# Nanobody edits against a Phanerochaetaceae acylphosphatase

Target acylphosphatase sequence: MALKSIEFSVSGLVQGVGYRYFVKGVARAEGLVGWVKNDPAGHVIGMAQGDGTAVETLKRELSIGPQHAKVTKVEVKSETSIDRLQFSSFNITY

Starting nanobody sequence: DVQLQASGGGSVQAGGSLRLSCVASQNISIMEYLGWYRQVPGSQRERVALIFNGVPFYAGSVEGRFTISRDNAKNSIYLQMNNLKPEDSAVYYCRATRRNSYWGQGTQVTVSS

Predicted starting complex, target first:
């Protein structure tokens, strides 16, 4: 379908548990581009862009996380349609 | 250009075990992502387990019960399923990805109470 762009914030026990690496793996498997990082408040935040179906898959995976994470909230801060991808790959940033 | 053949499904009583196998037609050691998914009729296909660059991750519903593994020499991906529950009944699909995604044809798992 159309390309989508989302910004997200994930709350819970999500830092130090492999969460960002899990997100990178899912994103790349789905052909998404963007970035993910830890924020100082203890959340995992990021941006993902790609096919609308791939974005919806990522949203579901964000609420699940890896087995040692305890996700309490996934906030989609923005979700917009875009004409072109703004990143070349999906990476962990710092 | 990579073909995946899934097998090992079947019927089992709750509490039992099954081992799913997925044999690739080409070298899987170069794959960035290996995974197992499952689908029940009327639902979306859901991720059960994945290996991303050698690091495994599991869905919460199967944690501690299922183990994903690979054997590069046999070009195979496995899912060991222990302590099976009726809610684990589904068609299980293997997946391998580097630039393109390749899917197995599925293997049925049925767990009776």
């Amino acid at each position: 379908m159309a390309l989508k762009s989302i910004e997200f914030s994930v709350s819970g026990l999500v830092q130090g548990v492999g969460y960002r690496y899990f997100v990178k793996g899912v994103a790349r498997a789905e052909g998404l581009v963007g970035w993910v990082k830890n924020d100082p408040a203890g959340h995992v935040i990021g941006m993902a862009q790609g096919d609308g179906t791939a974005v919806e898959t990522l949203k579901r995976e964000l609420s699940i996380g890896p087995q040692h994470a305890k996700v309490t909230k996934v906030e989609v801060k923005s979700e917009t349609s875009i004409d072109r991808l703004q990143f070349s790959s999906f990476n962990i940033t710092y | 250009d990579v073909q995946l053949q899934a097998s090992g499904g079947g019927s089992v009583q709750a509490g039992g075990s099954l081992r799913l196998s997925c044999v690739a037609s080409q070298n899987i050691s170069i794959m960035e992502y290996l995974g197992w998914y499952r689908q029940v009729p009327g639902s979306q296909r859901e991720r059960v387990a994945l290996i991303f660059n050698g690091v495994p991750f599991y869905a919460g519903s199967v944690e501690g019960r299922f183990t994903i593994s690979r054997d590069n020499a046999k070009n195979s991906i496995y899912l060991q399923m222990n302590n099976l529950k009726p809610e684990d009944s589904a068609v299980y699909y293997c997946r391998a990805t580097r630039r393109n995604s390749y899917w197995g044809q599925g293997t049925q798992v049925t767990v009776s109470s």

The target site comprised helical residues from Y21 to E30 and from R60 to I64, with nearby loop residues including P66 and Q67. The starting binder met it with all three CDRs and framework residues Q44 and R47. Numbering runs sequentially along each chain and follows no antibody scheme.

All structures and outcomes here were computed, not measured. Each variant edited the parent sequence, meaning the best binder so far.

## Variant 1

The edit was Y to G at position 58 in CDR2, where tyrosine made a backbone hydrogen bond to target Q67. With glycine introduced, predicted affinity rose sharply, and this became the parent sequence.

G58 bonded to target Q67 backbone to backbone. Binder R47 traded target F22 for V26 and a salt bridge with E30, while binder L50 reached target F22. Binder F57 and E63 lost target P66 and Q67, respectively. Glycine's flexibility may have let the interface resettle.

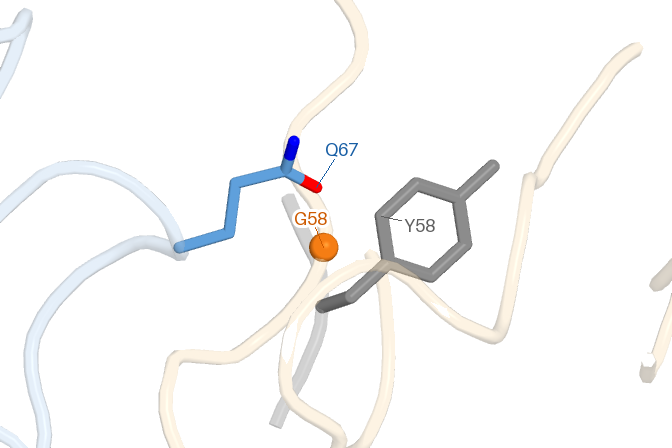
Y to G at position 58 beside target Q67, with the old side chain gray, the new residue orange and the target blue. Only one of the repeated predictions is pictured each time, with dashes for its possible hydrogen bonds; the text goes by what most predictions agree on, which may be fewer bonds.

## Variant 2

The edit was F to T at position 52 in CDR2, whose ring lay against target Y21, K24, G25 and R28. Predicted affinity came out far behind the parent's. The binder could not be placed reliably, perhaps because threonine was too short to cover the helix surface left open by target G25.

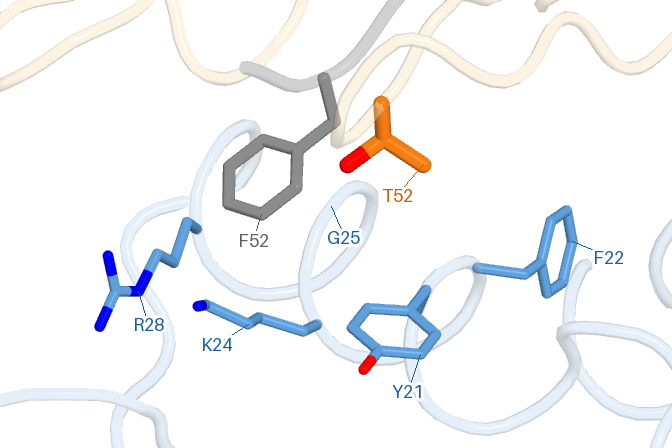
F to T at position 52, with target Y21, F22, K24, G25 and R28.

## Variant 3

L to P at position 50 replaced a CDR2 leucine touching target F22. The variant greatly underperformed the parent in the prediction. No dependable binding arrangement emerged. Proline lacks a backbone NH and may have distorted the strand.

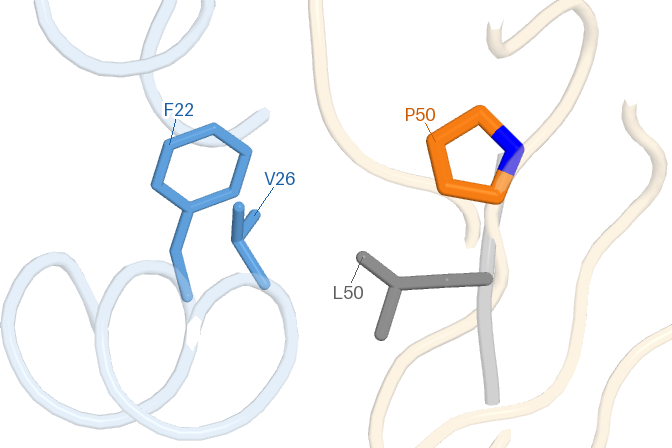
L to P at position 50, with target F22 and V26.

## Variant 4

Y to V at position 33 came with G to T at position 58. The CDR1 tyrosine had touched target G25 and A29, and the glycine had bonded to target Q67. With both applied, binding was predicted to go up, and this became the parent sequence.

V33 rested against target R28 and A29, while T58 made no lasting contact. Binder E32, F57 and E63 gained packing with target R28, P66 and Q67, respectively, and binder R47 and L50 lost their gains from variant 1. Valine may have fitted the helix better, but neither edit was tested alone.

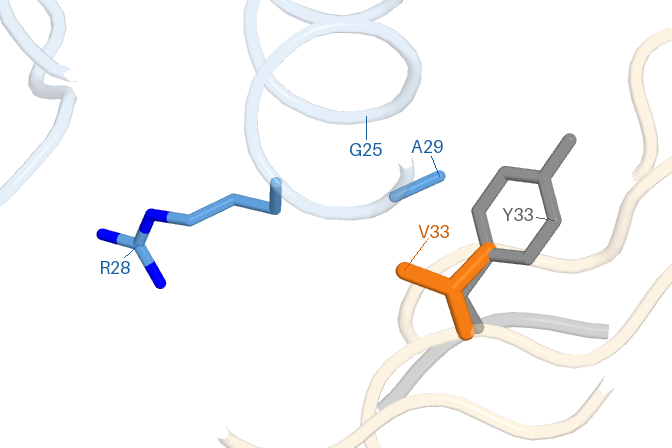
Y to V at position 33, with target G25, R28 and A29.

## Variant 5

F to T at position 52 was applied to the new parent, where the ring still covered target Y21, K24, G25 and R28. It appeared to impair modelled binding severely.

Threonine reached only target G25, and binder N53 and V55 lost target Y21. Binder V33 and L50 picked up target G25 and V26, respectively, apparently too little to replace the ring.

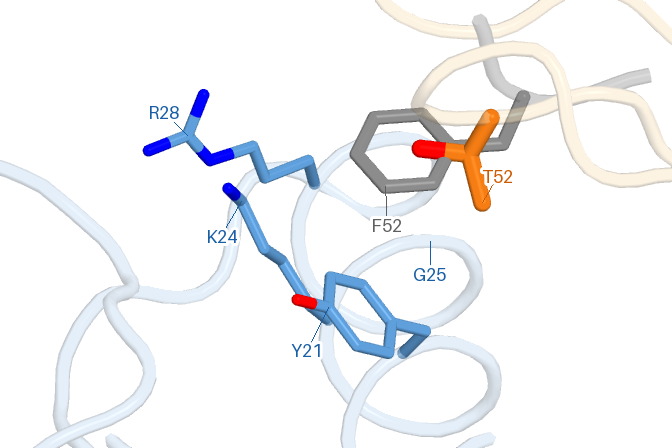
F to T at position 52, with target Y21, K24, G25 and R28.

## Variant 6

The edit was T to A at position 97 in CDR3, where threonine sat against target A29. With alanine introduced, predicted affinity fell steeply.

That contact disappeared, as did the hydrogen bond from binder N53 to target Y21, although binder R95 gained packing with target A29. Threonine may have steadied this particular parent.

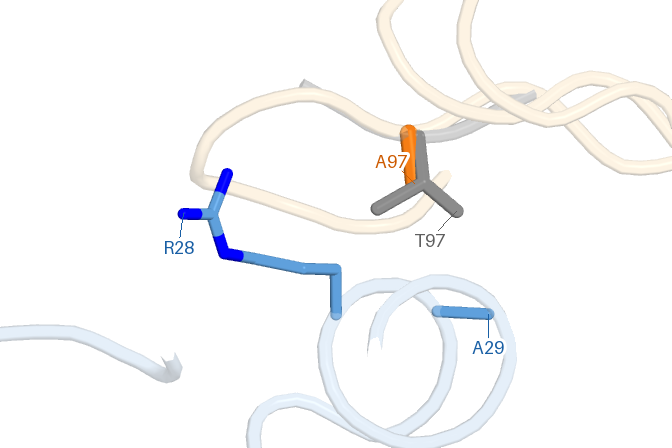
T to A at position 97, with target R28 and A29.

## Variant 7

P to I at position 56 changed a CDR2 residue with no persistent target contact. Predicted affinity came out ahead, and this became the parent sequence.

Isoleucine also stayed off the target, while binder Q44 gained packing with target R60. The benefit was probably indirect, perhaps through a freer CDR2 backbone.

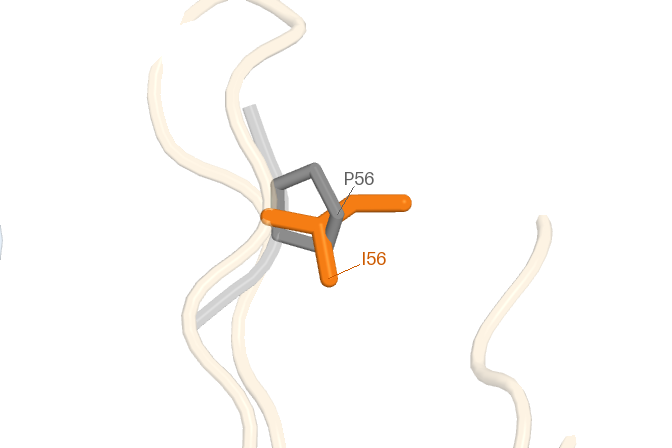
P to I at position 56, with no target residue near enough to draw.

## Variant 8

F to L at position 52 came with R to N at position 95. The ring had covered target Y21, K24, G25 and R28, and the CDR3 arginine had bonded to the backbone of target A29 and paired with target E30. The variant was predicted to underperform the parent by a wide margin.

Its placement was uncertain. Losing the flat ring, the long positive side chain or both could have been responsible.

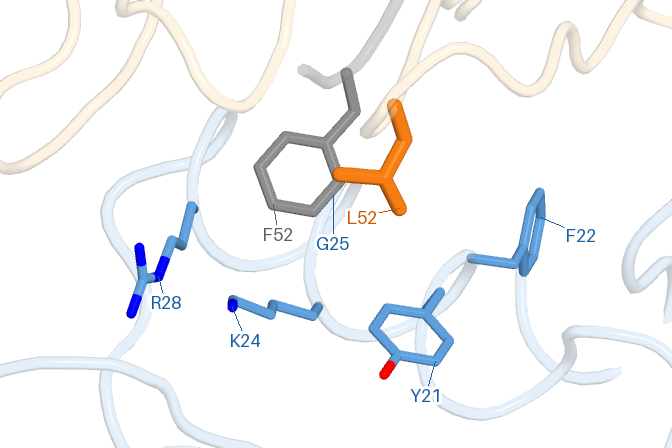
F to L at position 52, with target Y21, F22, K24, G25 and R28.

## Variant 9

V to Y at position 33 came with T to A at position 97. Both old residues touched target A29, and valine also met target R28. With the pair applied, predicted binding went far down.

No reliable complex emerged. Each new residue had allowed a modelled complex in other sequences, so the cause remained unclear.

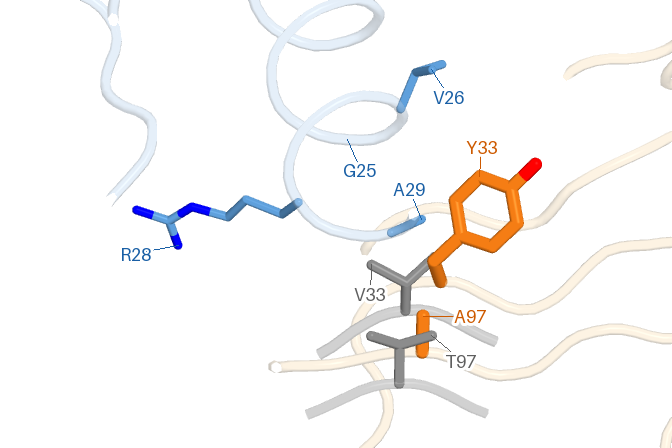
V to Y at position 33 and T to A at position 97, with target G25, V26, R28 and A29.

## Variant 10

F to Y at position 52 added a hydroxyl to the ring facing target Y21, K24, G25 and R28. It appeared to impair predicted binding. Tyrosine kept the same partners, so the contacts did not explain the drop, though partly burying a hydroxyl may have been costly.

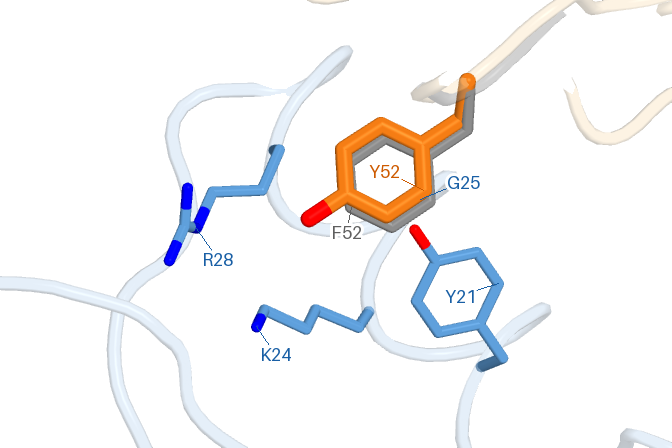
F to Y at position 52, with target Y21, K24, G25 and R28.

## Variant 11

E to Y at position 32 came with F to L at position 57. The CDR1 glutamate had formed a salt bridge with target R28, and the CDR2 ring had met target Y21, F22 and P66. With both introduced, predicted affinity fell sharply.

The binder's position was unresolved. A charge pair and an aromatic ring were removed together, and either may have mattered.

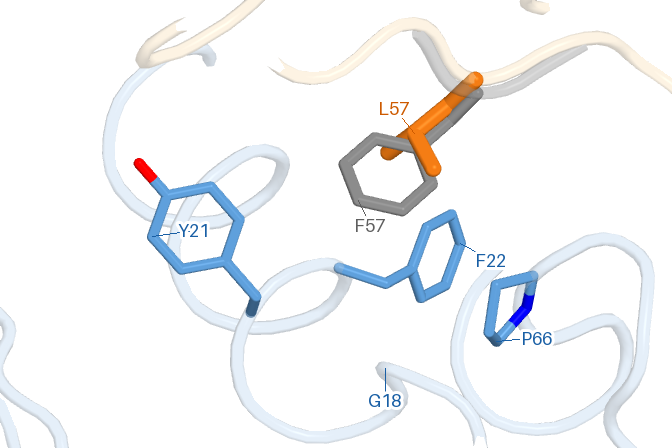
F to L at position 57, laid onto the parent's pose, with target G18, Y21, F22 and P66.

## Variant 12

F to M at position 52 came with S to A at position 101. The ring had covered target Y21, K24, G25 and R28, whereas the CDR3 serine only grazed target A29. Computed affinity came out far behind the parent's.

No trustworthy pose was found. Other results at position 52 pointed to the lost ring, though the edits were not separated.

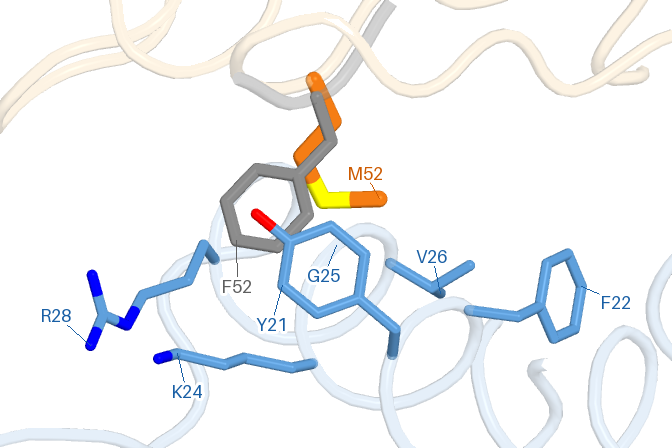
F to M at position 52, laid onto the parent's pose, with target Y21, F22, K24, G25, V26 and R28.

## Variant 13

T to M at position 97 lengthened a side chain resting on target A29. The variant underperformed the parent in predicted binding.

Methionine kept that contact, but binder E32 and V33 lost packing with target R28, as did binder Q44 with target R60. The extra length may have nudged the binder aside.

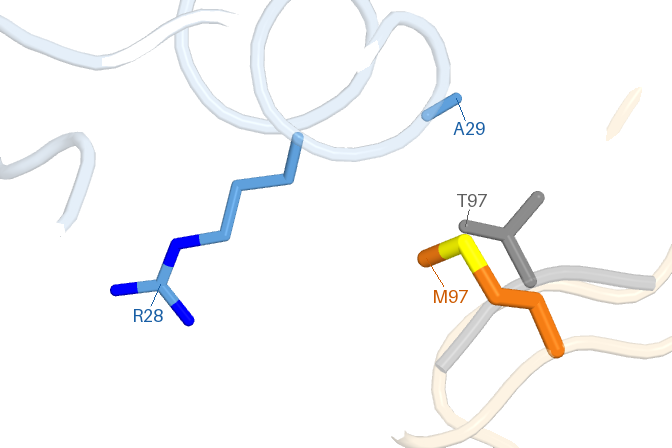
T to M at position 97, with target R28 and A29.

## Variant 14

F to W at position 52 enlarged the ring over target Y21, K24, G25 and R28. With it applied, binding was expected to drop greatly.

Tryptophan kept those partners, but binder F57 lost target P66. The added bulk may have shifted CDR2.

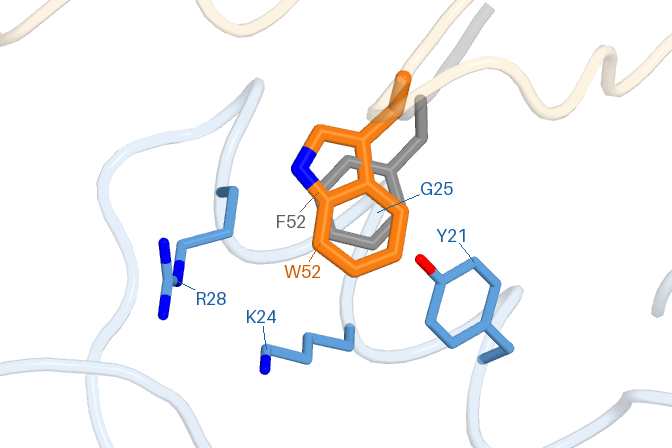
F to W at position 52, with target Y21, K24, G25 and R28.

## Variant 15

S to W at position 101 replaced the serine that brushed target A29. It appeared to weaken modelled binding. Tryptophan made the same marginal contact, leaving the decline unexplained.

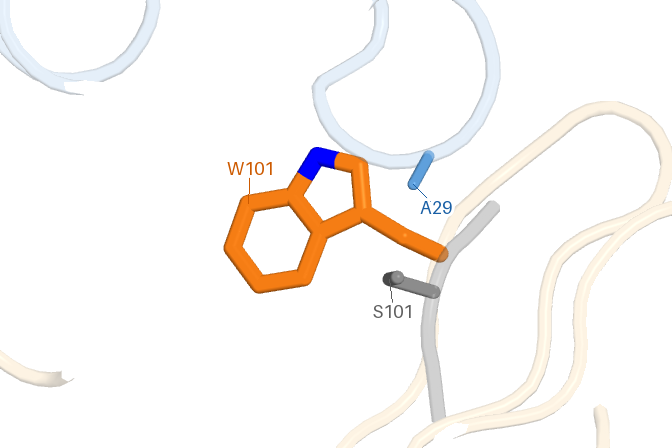
S to W at position 101, with target A29.

## Variant 16

S to Q at position 101 changed the same serine beside target A29. With glutamine introduced, predicted affinity held about steady, and the parent was kept.

Glutamine lay against target E30 and hydrogen-bonded to its backbone. Ordering a flexible polar side chain may have offset that gain.

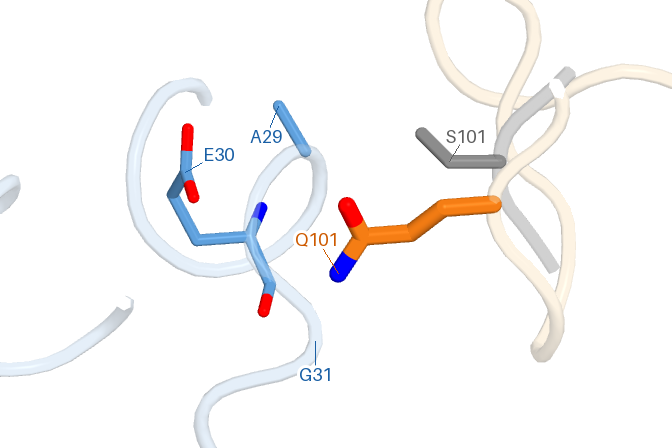
S to Q at position 101, with target A29, E30 and G31.

## Variant 17

T to A at position 97 again shortened the residue touching target A29, now with binder I56 present. Predicted affinity came out about even, and the parent was kept.

Alanine only skimmed target A29, and binder V33 lost target R28. Unlike in variant 6, binder N53 kept its bond to target Y21, suggesting that isoleucine at position 56 made the interface more tolerant.

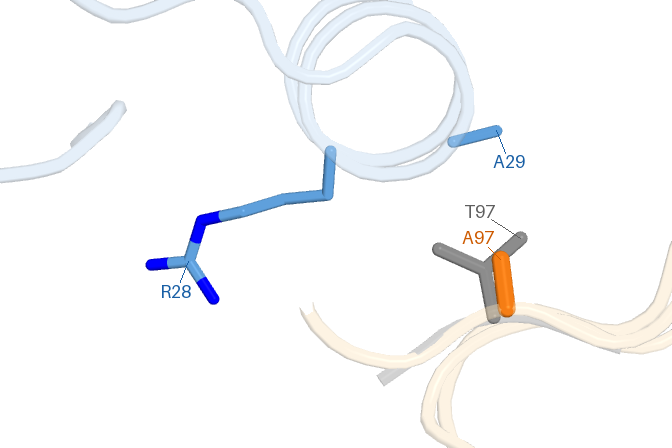
T to A at position 97, with target R28 and A29.

## Final design and target preferences

The best design was variant 7, predicted to bind far better than the start. It carried Y to V at position 33, P to I at position 56 and Y to T at position 58.

Final sequence: DVQLQASGGGSVQAGGSLRLSCVASQNISIMEVLGWYRQVPGSQRERVALIFNGVIFTAGSVEGRFTISRDNAKNSIYLQMNNLKPEDSAVYYCRATRRNSYWGQGTQVTVSS

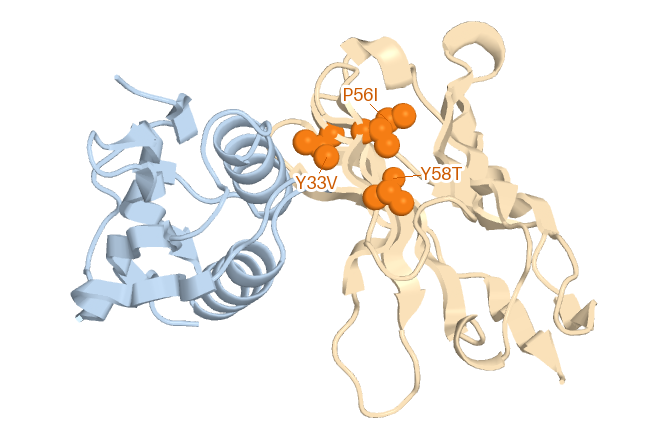
The final complex, with the target pale blue, the binder pale orange and side chains that differ from the start as orange spheres.

The predictions most clearly favored phenylalanine at binder position 52, over target Y21, K24, G25 and R28. Threonine, tyrosine and tryptophan all fared worse, as did leucine and methionine in paired edits. Nearby, binder N53, V55 and aromatic F57 engaged target Y21.

The favored design also matched charges, pairing binder E32, R47 and R95 with target R28, E61 and E30, respectively, though none was edited alone. Compact binder residues V33 and T97 faced target A29, and isoleucine was preferred to proline at position 56. The predictions argued against proline at 50, methionine at 97 and tryptophan at 101, and tolerated alanine at 97 only with both V33 and I56 present.